Designing a minibinder against PurS

The target is the phosphoribosylformylglycinamidine synthase subunit PurS from a Chloroflexota bacterium: MVDYYCCFIGGNIIDTWTYCSNVNFFVWKLTLKAKIYISLKPTVSDPEGITIRGALHKLGFDNVKDVRAGKFIELDVEDGEESEINQQVTEMCQKLLSNPIIEDFNFEIQNT

The starting binder has 64 residues: FLERAEALIRAGRYKEAKKYADEMYEEVSGAARAGDISDDEYSEFMQIYKYYDSYIRILIVLNQ

Folding the sequences together gives this model.
């Protein structure tokens, strides 16, 4: 009686919440997170980085030698074979997310 | 640079706009290495190139 009533009021005790979670949220597919880091090639001058370095020196951080600014892109993709997802993210970077003339990319796939 | 790239974009000629932008990057980067343009001129061009390159690449995909 109390367990049933607690479920309806939302003052639920652990047992009812755990049961509802197990039944209602069992998921066959998960999403994976791809963290994509896009940076200028080392041979490409980075005026933003040069400006940031100058500002850091003015703030008193004179030990900063180099600053490179880049892009961070985060994707949620449907779970699947890791090798297939790696290939898909590589194609995304090559075809759209990076400019191969001036940029390099790397990424990490997070299972959890 | 801006006038021609924008004209190609307005005409829907996105791949041509991309090709033009990349050719200008090669010319400007070569001039910067040779010392034919100032650091300020190179900086201004790079800001514009990075913006338009990203924009044009998206437009190419959306309109294929």
């Amino acid at each position: 009686m109390v367990d049933y009533y607690c479920c309806f009021i939302g003052g639920n005790i652990i047992d009812t919440w755990t049961y509802c979670s197990n039944v209602n949220f069992f998921v066959w597919k998960l999403t994976l997170k791809a963290k994509i880091y896009i940076s200028l090639k080392p041979t490409v001058s980075d005026p933003e980085g040069i400006t940031i370095r100058g500002a850091l020196h003015k703030l008193g951080f004179d030990n900063v030698k180099d600053v490179r600014a880049g892009k961070f892109i985060e994707l949620d993709v449907e779970d699947g074979e890791e090798s297939e997802i790696n290939q898909q993210v590589t194609e995304m970077c090559q075809k759209l997310l990076s400019n191969p003339i001036i940029e390099d990319f790397n990424f990490e796939i997070q299972n959890t | 640079f801006l006038e021609r790239a924008e004209a190609l974009i307005r005409a829907g000629r996105y791949k041509e706009a991309k090709k033009y932008a990349d050719e200008m990057y090669e010319e400007v980067s070569g001039a910067a290495r040779a010392g034919d343009i100032s650091d300020d001129e190179y900086s201004e061009f790079m800001q514009i190139y990075k913006y338009y390159d990203s924009y044009i690449r998206i437009l190419i995909v959306l309109n294929q």

The site combines the target's loop residues S45, N99, I101 and I102 with P47 and L96 in helices and K71 on a strand. The binder approaches it with its second and third helices. All structures and binding effects described here are computed, and none has been measured.

Round 1. The binder mutations are S29->A in helix 2 and I56->L in helix 3, where neither original residue has a lasting target contact. The variant is predicted to associate more readily than the starting design and becomes the running best. Both positions remain off the interface, but binder Y42 gains a hydrogen bond to the backbone of target S45. Alanine and leucine favor helices, so the benefit may be indirect.

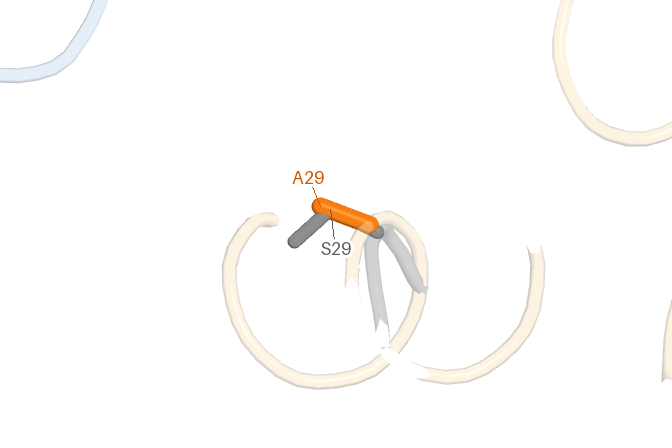
S29->A, with no target residue near enough to draw; close-ups show old side chains in gray, new ones in orange and target residues in blue. Each close-up shows one of several predicted models, with close polar atoms joined by dashes; a bond that most other predictions lack is treated as absent in the text.

Round 2. Y49->L and D53->A alter helix 3, where both original residues hydrogen-bond to target N99 and Y49 also rests against target I102. Predicted binding comes out far weaker than for the running best, and the pair is discarded. The variant has no reliable placement on the target. Neither new side chain can hydrogen-bond, so leaving the N99 amide without these partners is a likely cause.

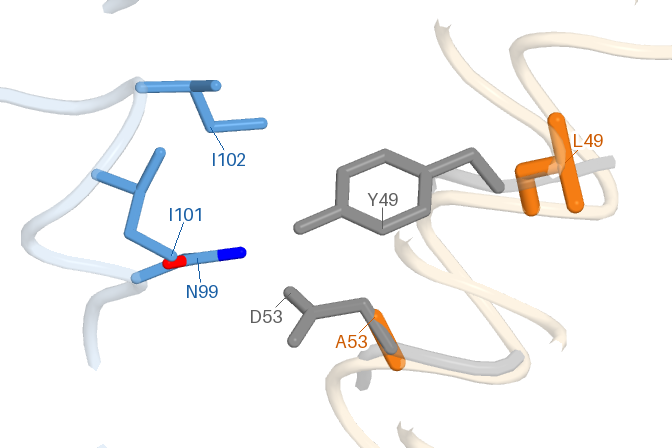
Y49->L and D53->A with target N99, I101 and I102.

Round 3. E26->S shortens a helix 2 residue that grazes target I101, while Y49->F removes the hydroxyl that bonds to target N99. Relative to the running best, the pair greatly weakens the predicted association and is dropped. Again the binding position is uncertain. The missing hydroxyl may matter, but so may serine's short reach and poor helix propensity.

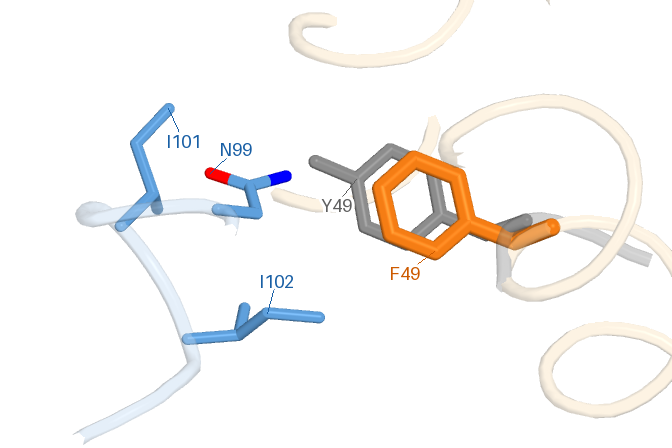
Y49->F with target N99, I101 and I102.

Round 4. S43->A changes a residue lying against target P47, and I48->K changes one that does not engage the target; both are in helix 3. Predicted binding improves, making this the running best. A43 keeps the P47 contact, and K48 stays clear. Alanine plausibly suits the nonpolar proline ring, and lysine may suit an exposed position, but their contributions cannot be separated.

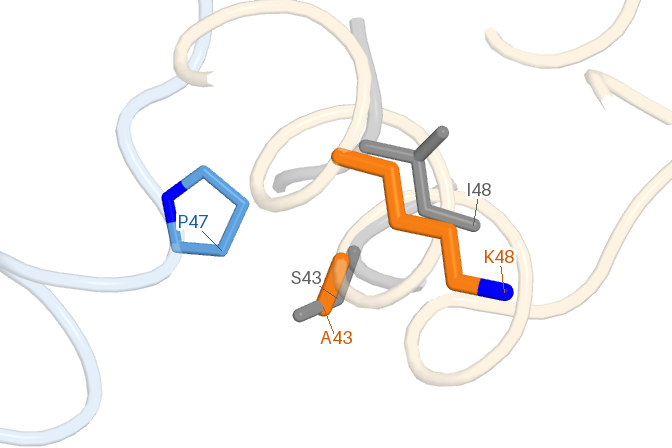
S43->A and I48->K with target P47.

Round 5. Y42->G removes a helix 3 side chain that covers target S45 and P47 and bonds to the S45 backbone. It comes with I58->L, at the fringe of target L96. The model suggests a looser complex, so the running best stands. L58 now sits against L96, but G42 loses touch with the target. The lost ring and hydrogen bond, together with glycine's flexibility, probably outweigh the new contact.

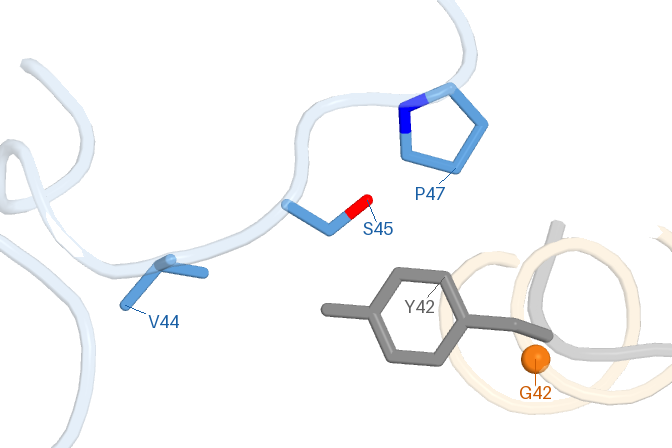
Y42->G with target V44, S45 and P47.

Round 6. Y42->F removes the hydroxyl that bonds to target S45. R57->L replaces a helix 3 arginine that bonds to the backbone of target L96 and S98 and lies along S98 and N99, near the like-charged K71. Predicted affinity falls sharply, and neither mutation is kept. F42 still covers S45 and P47, and L57 and I58 touch L96, but the backbone hydrogen bonds are gone. Binder D53 also ends up near the like-charged target E103. Nonpolar contact seems a poor substitute for these bonds.

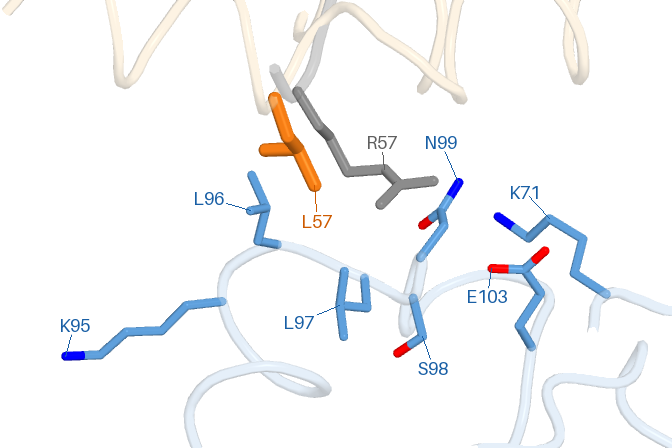
R57->L with target K71, K95 through N99, and E103.

Round 7. E26->Y replaces the glutamate at the edge of target I101, and L59->Q changes a helix 3 residue with no regular target contact. The variant is predicted to associate more readily and takes over as the running best. Y26 settles against I101, while Q59 remains off the interface. An aromatic ring should cover isoleucine better than a carboxylate does, although Q59 may also contribute.

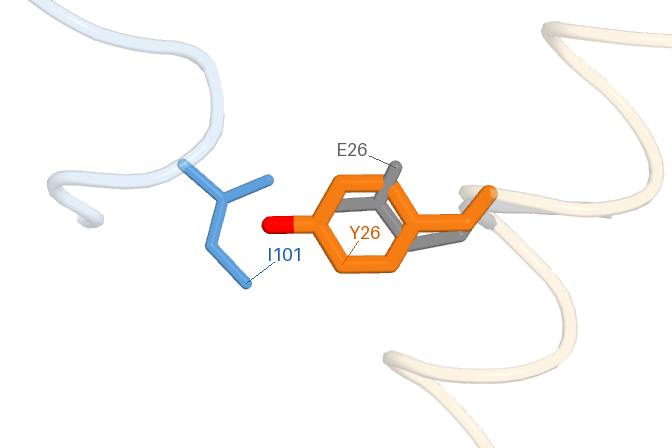
E26->Y with target I101.

Round 8. Q47->Y and K50->Q lie in helix 3, where Q47 makes no steady contact and K50 brushes target E48 and I102. Predicted binding comes out about equal, leaving the running best in place. Y47 meets target P47 and E48 and bonds to the E48 backbone, while Q50 skims L40 and I102. The contacts do not explain why the added hydrogen bond brings no gain.

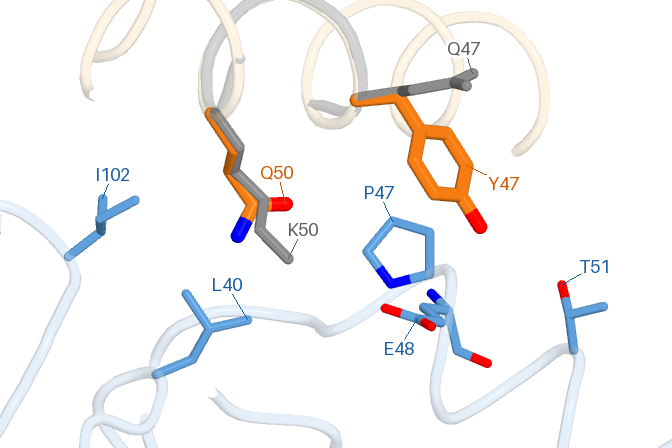
Q47->Y and K50->Q with target L40, P47, E48, T51 and I102.

Round 9. K50->Q, at the rim beside target E48 and I102, is paired with Y55->Q, a helix 3 position off the interface. The pair leaves the predicted association essentially unaltered and is not adopted. Q50 again lightly touches L40 and I102, and Q55 stays away. The lysine's charge appears to matter little at this distance.

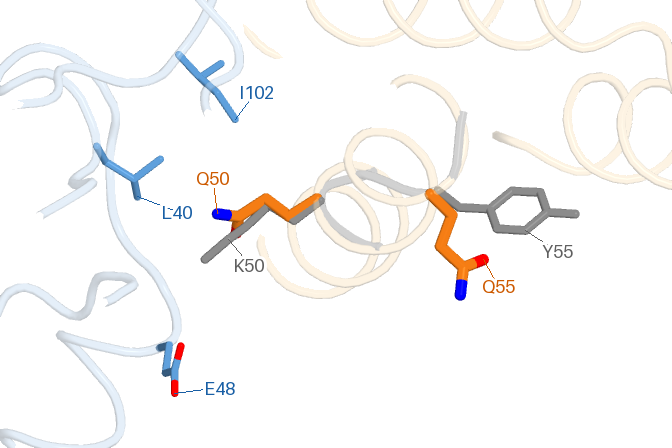
K50->Q and Y55->Q with target L40, E48 and I102.

Round 10. R33->E reverses a charge in helix 2, out of contact with the target, and K50->Q again neutralizes the rim lysine. Predicted binding holds steady, and the running best is retained. E33 finds no partner, Q50 grazes target L40, I102 and E103, and binder R57 adds contact with L96. These shifts are probably too peripheral to matter.

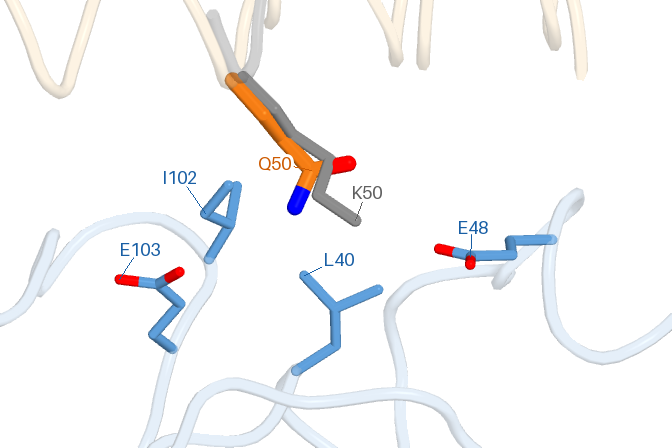
K50->Q with target L40, E48, I102 and E103.

Round 11. R33->E is combined with Y55->Q, and neither original side chain engages the target. In the prediction, the variant is probably indistinguishable from the running best, which stays. Neither replacement reaches the target, consistent with the tolerance seen in rounds 9 and 10.

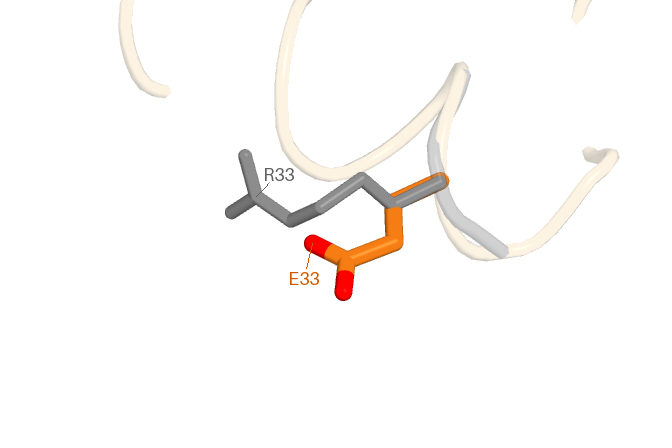
R33->E, with no target residue within drawing range.

Round 12. E6->L in helix 1 and A34->S in helix 2 both change residues outside the interface. Predicted affinity stays about level, and the pair is set aside. L6 and S34 make no lasting target contact, which probably explains why their changed polarity has so little effect.

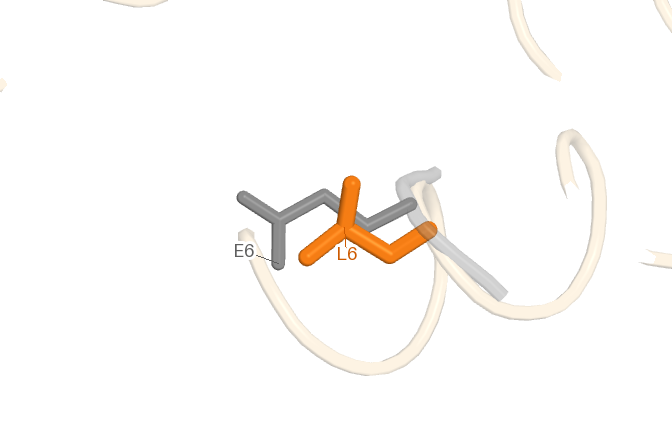
E6->L, with no target residue close enough to show.

Round 13. D22->E lengthens a helix 2 residue resting on target I101, and Y49->F again removes the hydroxyl directed at target N99. The variant is predicted to associate less readily than the running best and is not kept. E22 still touches I101 and F49 still touches I102, while R57 gains contact with L96. The N99 bond from position 49 is lost, which is the likeliest cause, although E22 may share the cost.

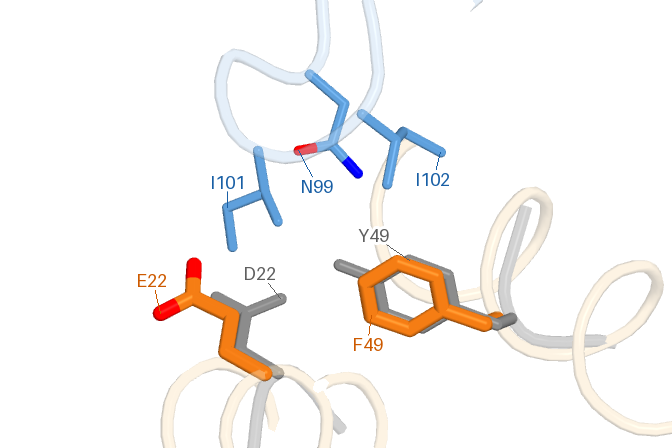
Y49->F and D22->E with target N99, I101 and I102.

Round 14. Y26->I replaces the ring against target I101, and A43->W enlarges the residue against target P47. Predicted binding comes out far weaker, and both are discarded. I26 no longer reaches I101, while W43 keeps the P47 contact. The lost aromatic cover, crowding by tryptophan, or both could be responsible.

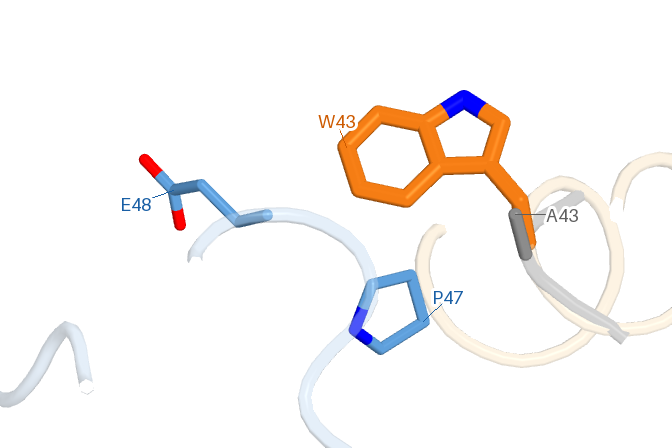
A43->W with target P47 and E48.

Round 15. A43->Y puts a ring in place of the methyl beside target P47, and R57->E reverses the charge of the residue bonded to the target L96 and S98 backbone. The pair greatly weakens the predicted association and is dropped. Y43 touches P47 and E48, but E57 only skims K95 and L96. Although an acid might seem to suit nearby K71, it cannot donate hydrogen bonds to backbone carbonyls as arginine can. Bulk at position 43 may add to the loss.

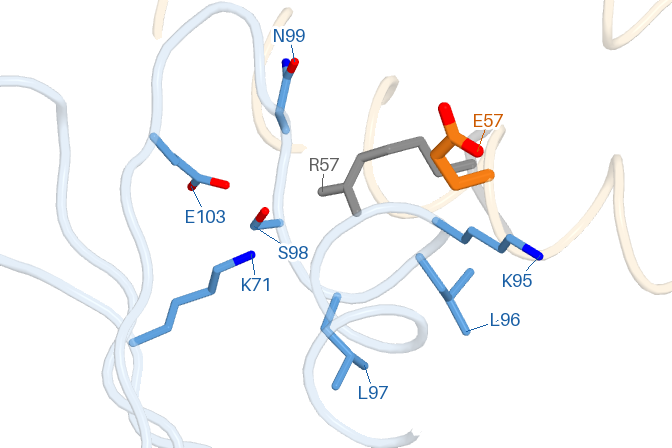
R57->E with target K71, K95 through N99, and E103.

Round 16. Y25->M replaces a helix 2 ring spanning target I101 and I102, and R57->M replaces the arginine bonded to the target backbone. Predicted binding deteriorates severely, so the running best stands. M25 touches only I102, and M57 lies against L96 without hydrogen bonding. Methionine apparently supplies length without the ring's breadth or the arginine's donors, though either loss could dominate.

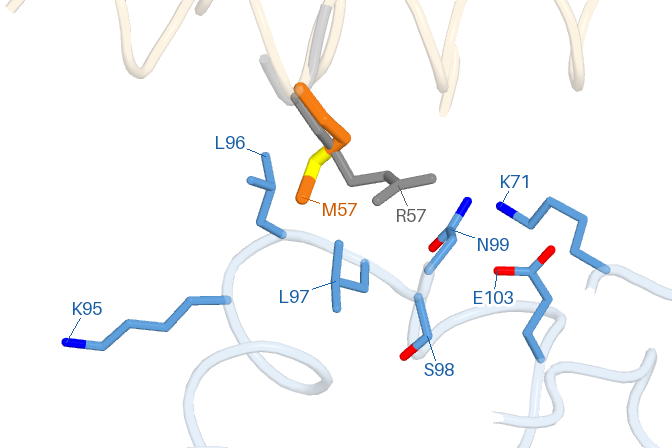
R57->M with target K71, K95 through N99, and E103.

Round 17. D22->S shortens the residue against target I101, and R57->N shortens the one reaching the target L96 and S98 backbone. The model points to a far looser association, and the pair is not adopted. No dependable binding position emerges. Asparagine can donate hydrogen bonds but is probably too short here, and S22 may also give up contact.

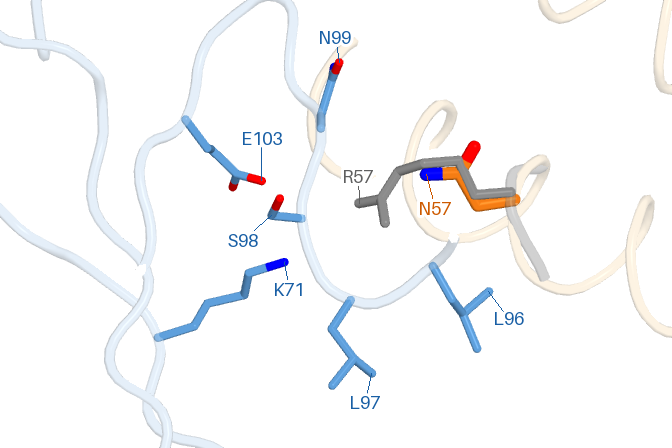
R57->N, overlaid on the earlier design's pose, with target K71, L96 through N99, and E103.

The best design overall comes from round 7 and carries E26->Y, S29->A, S43->A, I48->K, I56->L and L59->Q. It is predicted to bind far better than the starting design, with a confidently modelled interface.

Its sequence is: FLERAEALIRAGRYKEAKKYADEMYYEVAGAARAGDISDDEYAEFMQKYKYYDSYLRIQIVLNQ

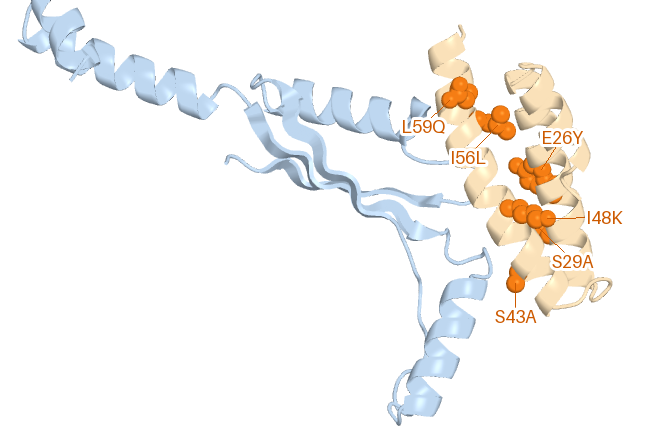
The final complex, with the target in pale blue, the binder in pale orange and side chains that differ from the start as orange spheres.

For this target, the predictions favor hydrogen bonds to the loops, flanked by nonpolar cover. On the binder, Y49 and D53 pair with target N99, Y42 bonds to the S45 backbone, and R57 reaches the L96 and S98 backbone despite the nearby charge of K71. Aromatic rings at binder positions 25 and 26 cover target I101 alongside D22, with Y25 also reaching I102. A small residue at position 43 joins Y42 and M46 against target P47. Binder positions 6, 33, 34, 47, 50 and 55 appear tolerant of the changes tried.

Because every mutation comes in a pair, these individual preferences remain inferences. The predictions argue against replacing R57, removing the hydroxyl of Y42 or Y49, giving up the rings at 25 and 26, or placing a bulky side chain at 43.